Biochemist: How does an antibody grip a surface where acidic side chains, which like to stay in water, lie beside greasy ones that prefer burial? That is the problem at this site on a TfoX/Sxy family protein from Hyphomonadaceae.

The target sequence is: MTKQDNPFHTYVEDLFANLGRIRIRKMFGGAGVYSGEDMFALIDQDQIYVKSDDALKADLVDEGGQPFEWTNPNTGKTITMSYVSLPVNALDDRDEASGWARKALDVAVQARRAKVKSPRRTTF

The starting antibody Fv is: VH: EVQLVESGGGVVQPGRSLRLSCAASGFTISDYPMHWVRQAPGRGLEWVAVIFRHFGLPHYVDSVKGRFTISRDNSKNTLYLQMNSLRAEDTAVYFCASDIRRGKIYFYYWGQGTLVTVSS VL: DIQMTQSPSSLSASVGDRVTITCRASQSISKKLNWYQQKPGKAPNLLIFAATKLQSGVPSRFSGSGSGTEFTLTISSLQPEDFAAYYCLQIHQLPFTFGQGTRLEIK

Predicted starting complex, target first:
């Protein structure tokens, strides 16, 4: 049996429909949301967080988004991840949500390209 | 003309269930977020729940999570609040509220409220 | 959750007075704050949205100011119909939260 019956994942697919085809894959504690090979969002406790650089984070926080944080239960230290929750007004609007998701995808694509080694010299 | 009319309030014993209705006219409720807000007698306002346009994404205040369910029937243009395992602290006037303007304005239209009393 | 603290909890004033009600947020909410007036036995009415913008049909003696964490509602010259309860509401993040209210009474 597939896991296609997760109502929250179905909602996320519908919310981001204007982005094109996406895939949701389970991860520890939640799920990753992908366009092609690029993870542009994550799902944690029925919250949607989109991948952000500093500029996108500032825009999202100004609209009510919250940075995704993890607190180590043993040390009490908090780590802020490069993900920010969607603003409330995007949770009910495909155009708003897909607009944020497009920007997050651009961040994810640039991050992947930054990890690729310099093009190999082609010899004939 | 936009109207919101709540019904289904009454007196119930703790642990029992009640379903509130909010009949809307003058707009299509499936096009907008719909909210429940409550006010205990002589007390302030408390936001309770929202249902967005997309199926399956309601949010609740912590004190009602697992006990209350917000839903809507688009064919009847009606919002519901199913209240299970009622407690004395759920005693309040319950309002439905909506904002049919997509700006950053919430709770522009309100119903008249329906009273729920939870007592032994 | 974002806590909204209103001050004062109650206020006695005379017709013609200038009245100021303050609302403080536990974290920045930008300008995502609304003010409501509620009369006994009635639903709340929207006065101010986006912290500073007057809702259509609301008298110009009402004004709102603030951004971030501190907000004020001002009634420049109190009228008899202004004796009511007043609430701020933050709409920045879920759960949406009201201030505890300010009861404005005739002196």
């Amino acid at each position: 049996m597939t896991k296609q019956d997760n109502p929250f994942h179905t909602y996320v697919e519908d919310l981001f429909a204007n982005l094109g085809r996406i895939r949701i894959r389970k991860m520890f504690g939640g799920a990753g949301v992908y366009s092609g090979e690029d993870m542009f969002a994550l799902i944690d406790q029925d919250q949607i967080y989109v991948k952000s650089d500093d500029a996108l984070k500032a825009d999202l926080v100004d609209e009510g988004g919250q940075p995704f944080e993890w607190t180590n239960p043993n040390t009490g230290k908090t780590i802020t991840m490069s993900y920010v929750s969607l603003p409330v007004n995007a949770l009910d609007d495909r155009d708003e949500a897909s607009g944020w998701a497009r920007k997050a995808l651009d961040v994810a694509v640039q991050a992947r390209r930054a990890k690729v080694k310099s093009p190999r010299r082609t010899t004939f | 003309e936009v109207q919101l009319v709540e019904s289904g309030g009454g007196v119930v014993q703790p642990g029992r269930s009640l379903r509130l209705s909010c009949a809307a006219s003058g707009f299509t409720i499936s096009d907008y977020p719909m909210h429940w807000v409550r006010q205990a007698p002589g007390r302030g306002l408390e936001w309770v729940a929202v249902i967005f346009r997309h199926f399956g994404l309601p949010h609740y205040v912590d004190s009602v999570k697992g006990r209350f369910t917000i839903s809507r029937d688009n064919s009847k243009n009606t919002l519901y609040l199913q209240m299970n395992s009622l407690r004395a602290e759920d005693t309040a006037v319950y309002f439905c509220a909506s904002d049919i303007r997509r700006g950053k304005i919430y709770f522009y239209y309100w119903g008249q409220g329906t009273l729920v009393t939870v007592s032994s | 959750d974002i806590q909204m603290t209103q001050s004062p909890s109650s206020l006695s004033a005379s017709v013609g007075d200038r009245v100021t009600i303050t609302c403080r947020a536990s974290q920045s909410i930008s300008k995502k704050l609304n003010w409501y007036q509620q009369k006994p036995g009635k639903a709340p009415n929207l006065l101010i949205f986006a912290a500073t913008k007057l809702q259509s049909g609301v008298p110009s003696r009402f004004s709102g100011s603030g951004s971030g964490t501190e907000f004020t509602l001002t009634i420049s010259s109190l009228q008899p119909e202004d004796f009511a309860a007043y609430y701020c509401l933050q709409i920045h993040q879920l759960p949406f939260t009201f201030g505890q209210g300010t009861r404005l009474e005739i002196k």

Structural biologist: All the structures and binding effects here are computed predictions, not laboratory measurements. I mark the antibody's heavy and light chains H: and L:, and leave target residues unprefixed. Numbering runs sequentially along each chain, without an antibody scheme. Each mutant is compared with the parent sequence, meaning the best design so far.

Biochemist: H:Leu57, in CDR-H2, rests against Phe8. Is H:Leu57Asp expected to keep, gain or lose binding?

Structural biologist: It is likely to lose a great deal, so the leucine stays. No reliable bound arrangement emerges, leaving the new contacts unknown. Presumably a carboxylate is costly to strip of water beside a phenyl ring.

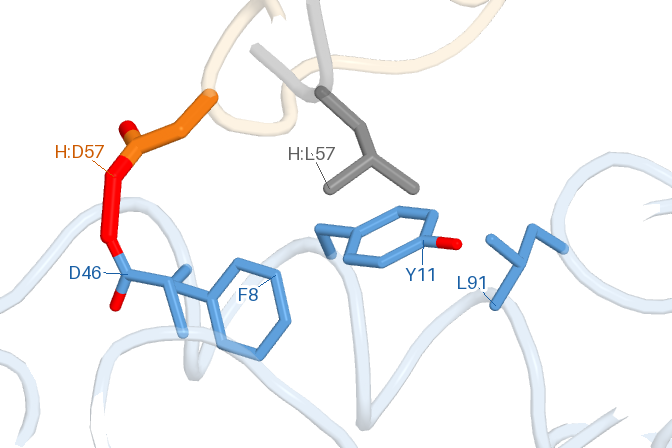
H:Leu57Asp, with the old side chain gray, the new one orange, and target residues including Phe8 and Tyr11 blue. Only one of the repeated predictions is pictured each time, with dashes for its possible hydrogen bonds; the description keeps to bonds found in a majority of the models.

Biochemist: H:Tyr32 in CDR-H1 has no stable target contact, and L:Ser30 in CDR-L1 just grazes Asp62. Does H:Tyr32Trp/L:Ser30Gln weaken or strengthen predicted binding?

Structural biologist: Neither; it is about steady, and the parent sequence stands. The glutamine lies against Asp62 and hydrogen bonds to its side chain and backbone, while the tryptophan finds no lasting partner and H:Phe52 loses touch with Val88. Exposed hydrogen bonds may gain little because they replace bonds to water.

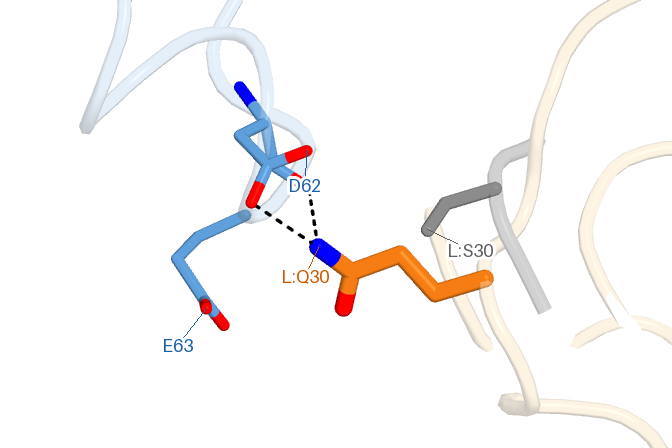
L:Ser30Gln with target residues Asp62 and Glu63.

Biochemist: H:His54 in CDR-H2 contacts Tyr11 and Asp92, while H:Tyr108 in CDR-H3 has no consistent partner. I need a binder at least as good as the parent sequence. Does H:His54Ile/H:Tyr108Ala clear that bar?

Structural biologist: Yes, it is predicted to surpass it, and both substitutions carry forward. The isoleucine touches Tyr11, Asp92 and Asp93, and its backbone hydrogen bonds to Asp92. H:Phe52 trades Val88 for Leu91, and H:Arg53 comes near the similarly charged Arg94. A branched hydrocarbon may fit better beside Tyr11, although the alanine, itself without stable contact, could contribute indirectly.

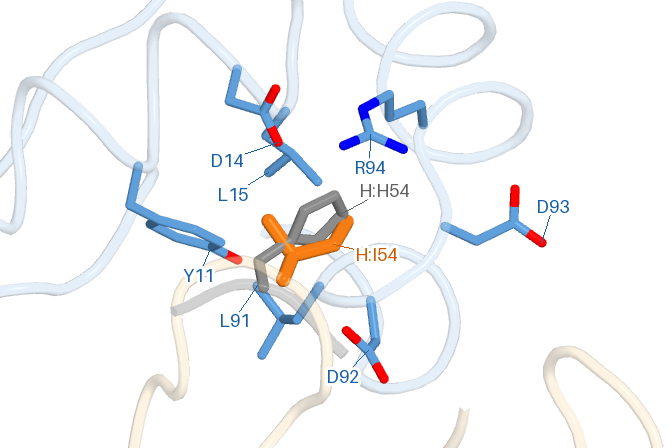
H:His54Ile with target residues including Tyr11, Asp92 and Asp93.

Biochemist: In CDR-H2, H:Arg53 hydrogen bonds with Asp92, and H:Leu57 now touches Phe8 and Tyr11. Does H:Arg53Leu/H:Leu57Val make a weaker binder?

Structural biologist: Yes, a far weaker one by prediction, so neither is kept. H:Leu53 retains its backbone bond and packing with Asp92 but loses the bond to that residue's backbone. The valine reaches only Tyr11. H:Pro33 now meets Asp92, and H:Ile54 meets Asp14. Losing Phe8, or a positive charge near the acids, could outweigh those gains.

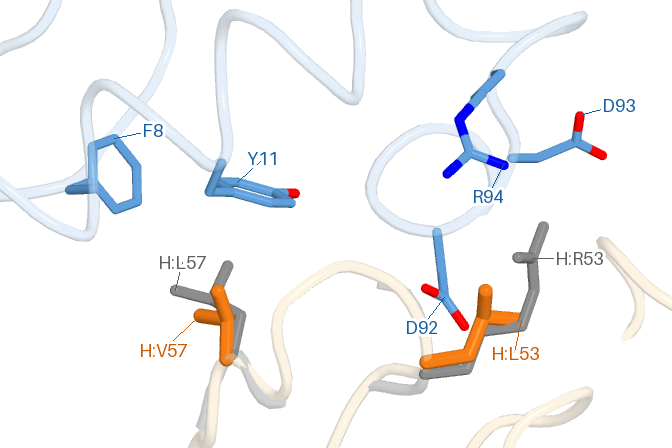
H:Arg53Leu/H:Leu57Val with target residues including Phe8, Tyr11 and Asp92.

Biochemist: H:Phe52 in CDR-H2 lies against Leu91 and Asp92. L:His92 in CDR-L3 touches Glu63 and Gly64, hydrogen bonding to the glycine's backbone. After H:Phe52Leu/L:His92Arg, how well does the antibody bind?

Structural biologist: Probably far less well, and the mutant is dropped. Its placement is too uncertain to describe. Leucine may cover less surface, or arginine may be too long for the target's loop, but I cannot separate the two.

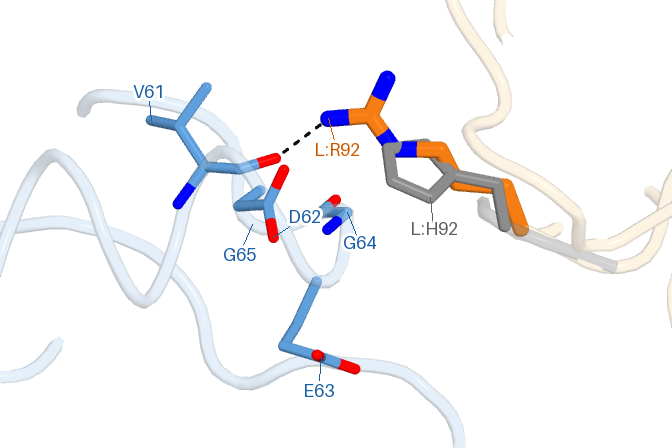
L:His92Arg with target residues Val61 through Gly65.

Biochemist: H:Arg53 holds Asp92, and nearby H:Phe55 covers Pro7, Thr10 and Tyr11 on a target helix. Tell me what H:Arg53His/H:Phe55Leu does to affinity.

Structural biologist: It lowers the computed affinity, so the parent sequence remains. Histidine still hydrogen bonds to Asp92, though no longer to its backbone, and leucine touches only Tyr11. Histidine is mostly neutral, so lost charge is one possible cause; altered packing on the helix is another.

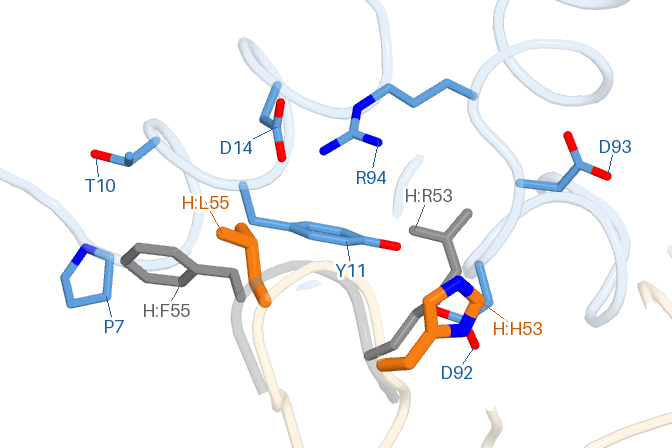
H:Arg53His/H:Phe55Leu with target residues including Pro7, Thr10, Tyr11 and Asp92.

Biochemist: L:Leu94 in CDR-L3 leans on Val88, and H:Arg53 again starts on Asp92. Should I expect H:Arg53His/L:Leu94Val to keep, gain or lose binding?

Structural biologist: Expect a large loss; neither substitution is retained. There is no trustworthy complex to inspect. The other H:Arg53His mutant suffers less, which suggests that shortening the side chain facing Val88 adds a cost, without proving it.

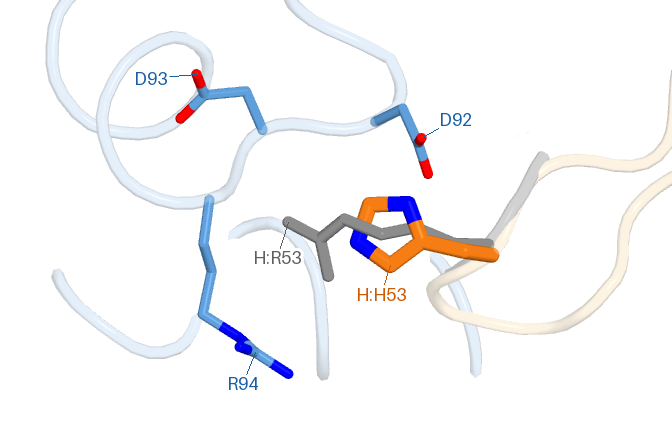
H:Arg53His with target residues Asp92, Asp93 and Arg94.

Biochemist: H:Arg53 sits on Asp92 near Arg94, while L:Lys32 in CDR-L1 forms a salt bridge with Glu63 and bonds to its backbone. Does H:Arg53Lys/L:Lys32His weaken or strengthen binding?

Structural biologist: It strengthens modelled binding, and this becomes the parent sequence. H:Lys53 keeps its packing and its own backbone bond to Asp92, without the close approach to Arg94, and H:Ile54 gains Asp14. L:His32 merely rests against Glu63, and L:Gln93 loses a hydrogen bond to Gln66. Reduced repulsion may outweigh the lost polar bonds, but either substitution could be responsible.

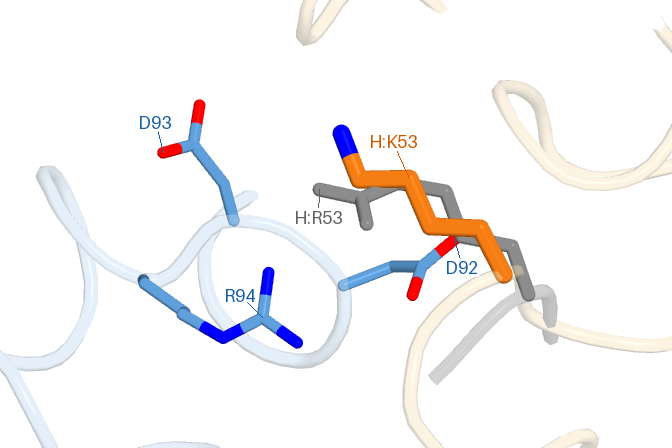
H:Arg53Lys with target residues Asp92, Asp93 and Arg94.

Biochemist: H:Phe52 still contacts Leu91 and Asp92. Is H:Phe52Tyr at least as good as the parent sequence?

Structural biologist: No, it is predicted to fall short, so phenylalanine stays. Tyrosine touches the same residues, so the contacts do not explain the loss. Perhaps its hydroxyl is partly buried without a partner.

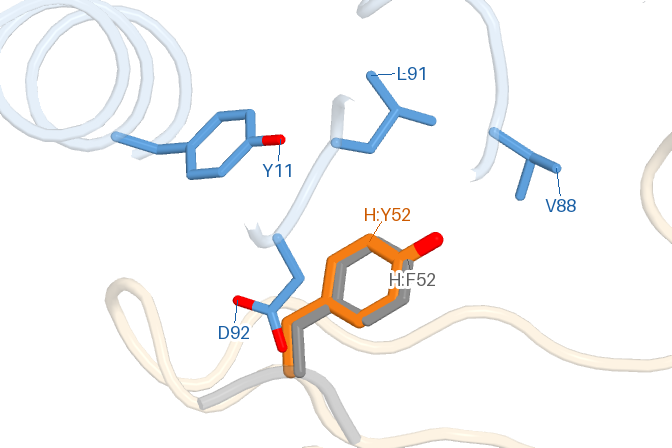
H:Phe52Tyr with target residues Tyr11, Val88, Leu91 and Asp92.

Biochemist: H:Ile54 now nestles among Tyr11, Asp14, Asp92, Asp93 and Arg94. Does H:Ile54Val make the antibody a weaker binder?

Structural biologist: Yes, much weaker in the prediction, and isoleucine is retained. Valine preserves the backbone bond to Asp92, but its packing shrinks to Tyr11. Isoleucine's extra carbon apparently lets it bridge the two helical stretches of the target here.

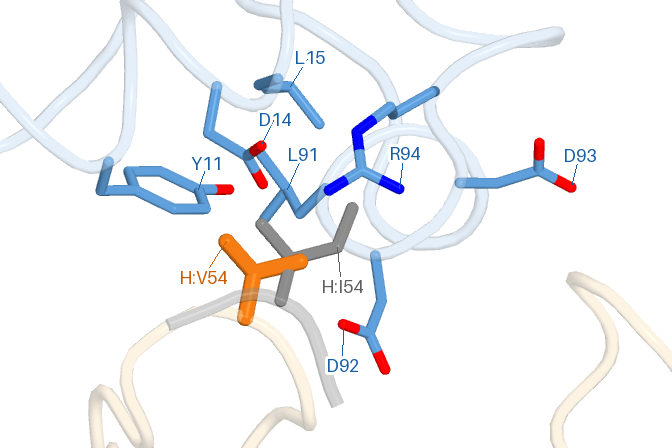
H:Ile54Val with target residues including Tyr11, Asp14, Asp92 and Arg94.

Biochemist: H:Lys104 in CDR-H3 makes no persistent contact. How well does the antibody bind after H:Lys104Arg?

Structural biologist: Probably better than before, and the arginine joins the parent sequence. It forms a salt bridge with Glu63 and lies against Asn89. Since the charge is unchanged, the benefit plausibly comes from longer reach and the broad guanidinium group, which pairs well with carboxylates.

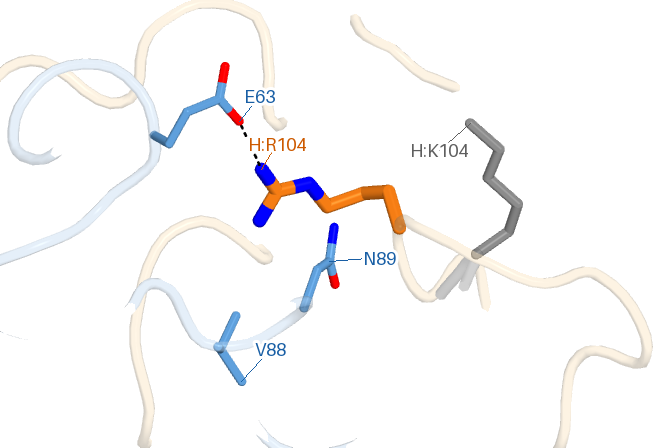
H:Lys104Arg with target residues Glu63, Val88 and Asn89.

Biochemist: H:Lys53 touches Asp92, and H:Ile54 spans from Tyr11 and Asp14 to Asp92, Asp93 and Arg94. What does H:Lys53Arg/H:Ile54Phe do to affinity?

Structural biologist: It sharply lowers predicted affinity, so both are discarded. Arginine regains the bond to the Asp92 backbone but again approaches Arg94. Phenylalanine picks up Leu15 while giving up Asp14 and Asp93, and H:Phe55 loses Pro7. I suspect that the bulky ring displaces the loop, with charge repulsion possibly adding to the cost.

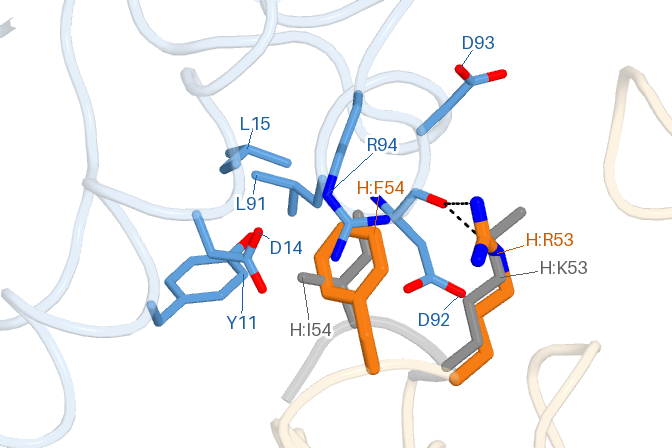
H:Lys53Arg/H:Ile54Phe with target residues including Tyr11, Leu15, Asp92 and Arg94.

Biochemist: H:Phe55 covers Pro7, Thr10 and Tyr11, whereas H:Tyr106 in CDR-H3 has no regular contact. Is H:Phe55Gly/H:Tyr106Ser expected to keep, gain or lose binding?

Structural biologist: It is likely to keep it, and the parent sequence is unchanged. Glycine only brushes Tyr11 and Asp14, and serine finds no stable partner. H:Ile54 gains Leu15, while H:Arg104 loses Glu63 and Asn89. The contacts do not readily explain this tolerance, but the ring seems dispensable in this combination.

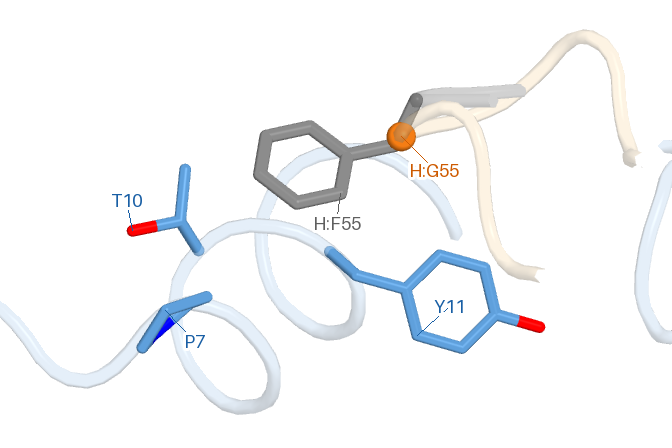
H:Phe55Gly with target residues Pro7, Thr10 and Tyr11.

Biochemist: H:Phe55 starts on that same helix. L:Gln93 in CDR-L3 touches Gly64 and Gln66 and bonds to the Gly64 backbone. Does H:Phe55Leu/L:Gln93Asn weaken or strengthen binding?

Structural biologist: It weakens computed binding and is set aside. Leucine contacts Thr10, Tyr11 and Asp14. Asparagine keeps the hydrogen bond but loses the packing on Gly64 and Gln66. With glycine tolerated at H:55, the shorter amide is a reasonable suspect, although both mutants containing H:Leu55 fare worse.

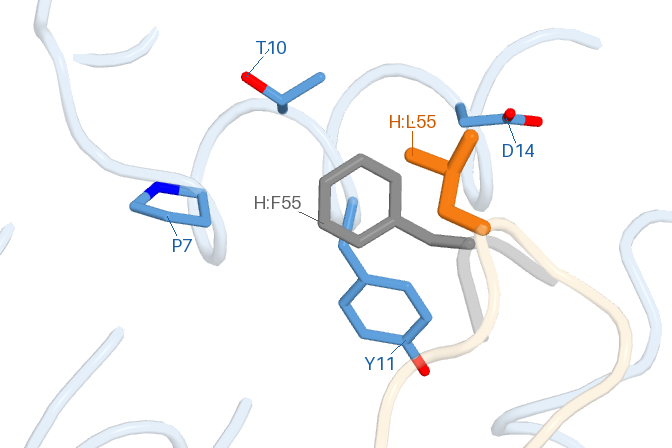
H:Phe55Leu with target residues Pro7, Thr10, Tyr11 and Asp14.

Biochemist: L:Phe96 in CDR-L3 presses against Val88. Does L:Phe96Leu at least match the parent sequence?

Structural biologist: No, its predicted binding falls short, so the ring stays. Leucine has no sustained target contact, probably because it cannot reach far enough to shield Val88 from water.

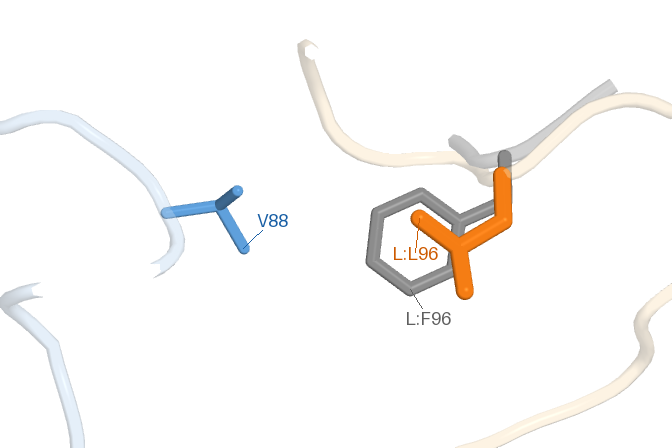
L:Phe96Leu with target residue Val88.

Biochemist: H:Pro33 in CDR-H1 skims Asp92, and L:Ile91 in CDR-L3 skims Val88. After H:Pro33Ala/L:Ile91Leu, how well does it bind?

Structural biologist: Probably about as well as before, and neither is adopted. Both positions remain marginal. H:Lys53 gains a bond to the Asp92 backbone, while H:Ile105 meets Val88 and bonds through its own backbone to Asn89. Why these additions bring no clear benefit is not evident.

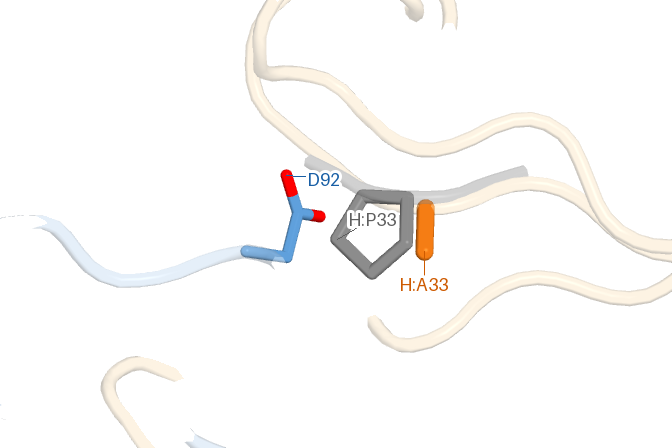
H:Pro33Ala with target residue Asp92.

Biochemist: Which design comes out best overall?

Structural biologist: The one carrying H:Arg53Lys/H:His54Ile/H:Lys104Arg/H:Tyr108Ala/L:Lys32His. It is predicted to bind far better than the starting antibody, with a confidently modelled interface.

Its sequence is: VH: EVQLVESGGGVVQPGRSLRLSCAASGFTISDYPMHWVRQAPGRGLEWVAVIFKIFGLPHYVDSVKGRFTISRDNSKNTLYLQMNSLRAEDTAVYFCASDIRRGRIYFAYWGQGTLVTVSS VL: DIQMTQSPSSLSASVGDRVTITCRASQSISKHLNWYQQKPGKAPNLLIFAATKLQSGVPSRFSGSGSGTEFTLTISSLQPEDFAAYYCLQIHQLPFTFGQGTRLEIK

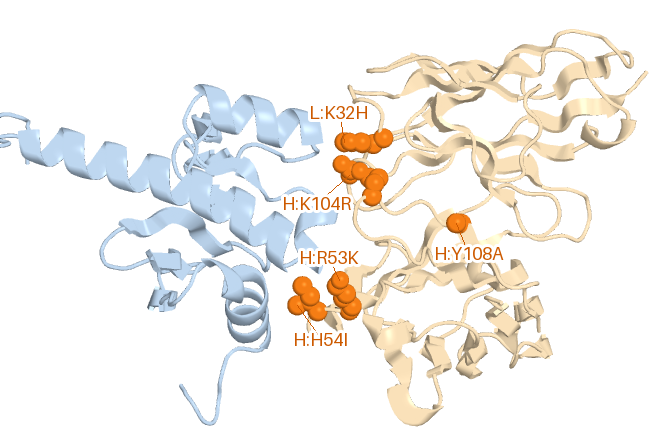
The whole final complex, with the target pale blue, the binder pale orange, and side chains that differ from the start as orange spheres.

Biochemist: So what does this target want from a binder?

Structural biologist: The predictions favor closely sized hydrophobic side chains in CDR-H2: isoleucine at H:54 between Tyr11 and Asp92, phenylalanine at H:52 against Leu91, and leucine at H:57 on Phe8 and Tyr11. The ring at H:55 appears less essential. Val88 is best served by L:Phe96 and probably L:Leu94.

Around the acids, they favor arginine at H:104, within reach of Glu63. Lysine at H:53 and histidine at L:32 are supported only as a pair. L:His92 and L:Gln93 seem worth keeping against the Gly64 loop, though that evidence also comes from paired substitutions.

They disfavor aspartate at H:57, tyrosine at H:52, smaller side chains at H:54 or L:96, and possibly a bulky ring at H:54 or a neutral residue at H:53. Extra hydrogen bonds alone do not reliably improve predicted binding, so the hydrophobic fit is the first thing to preserve.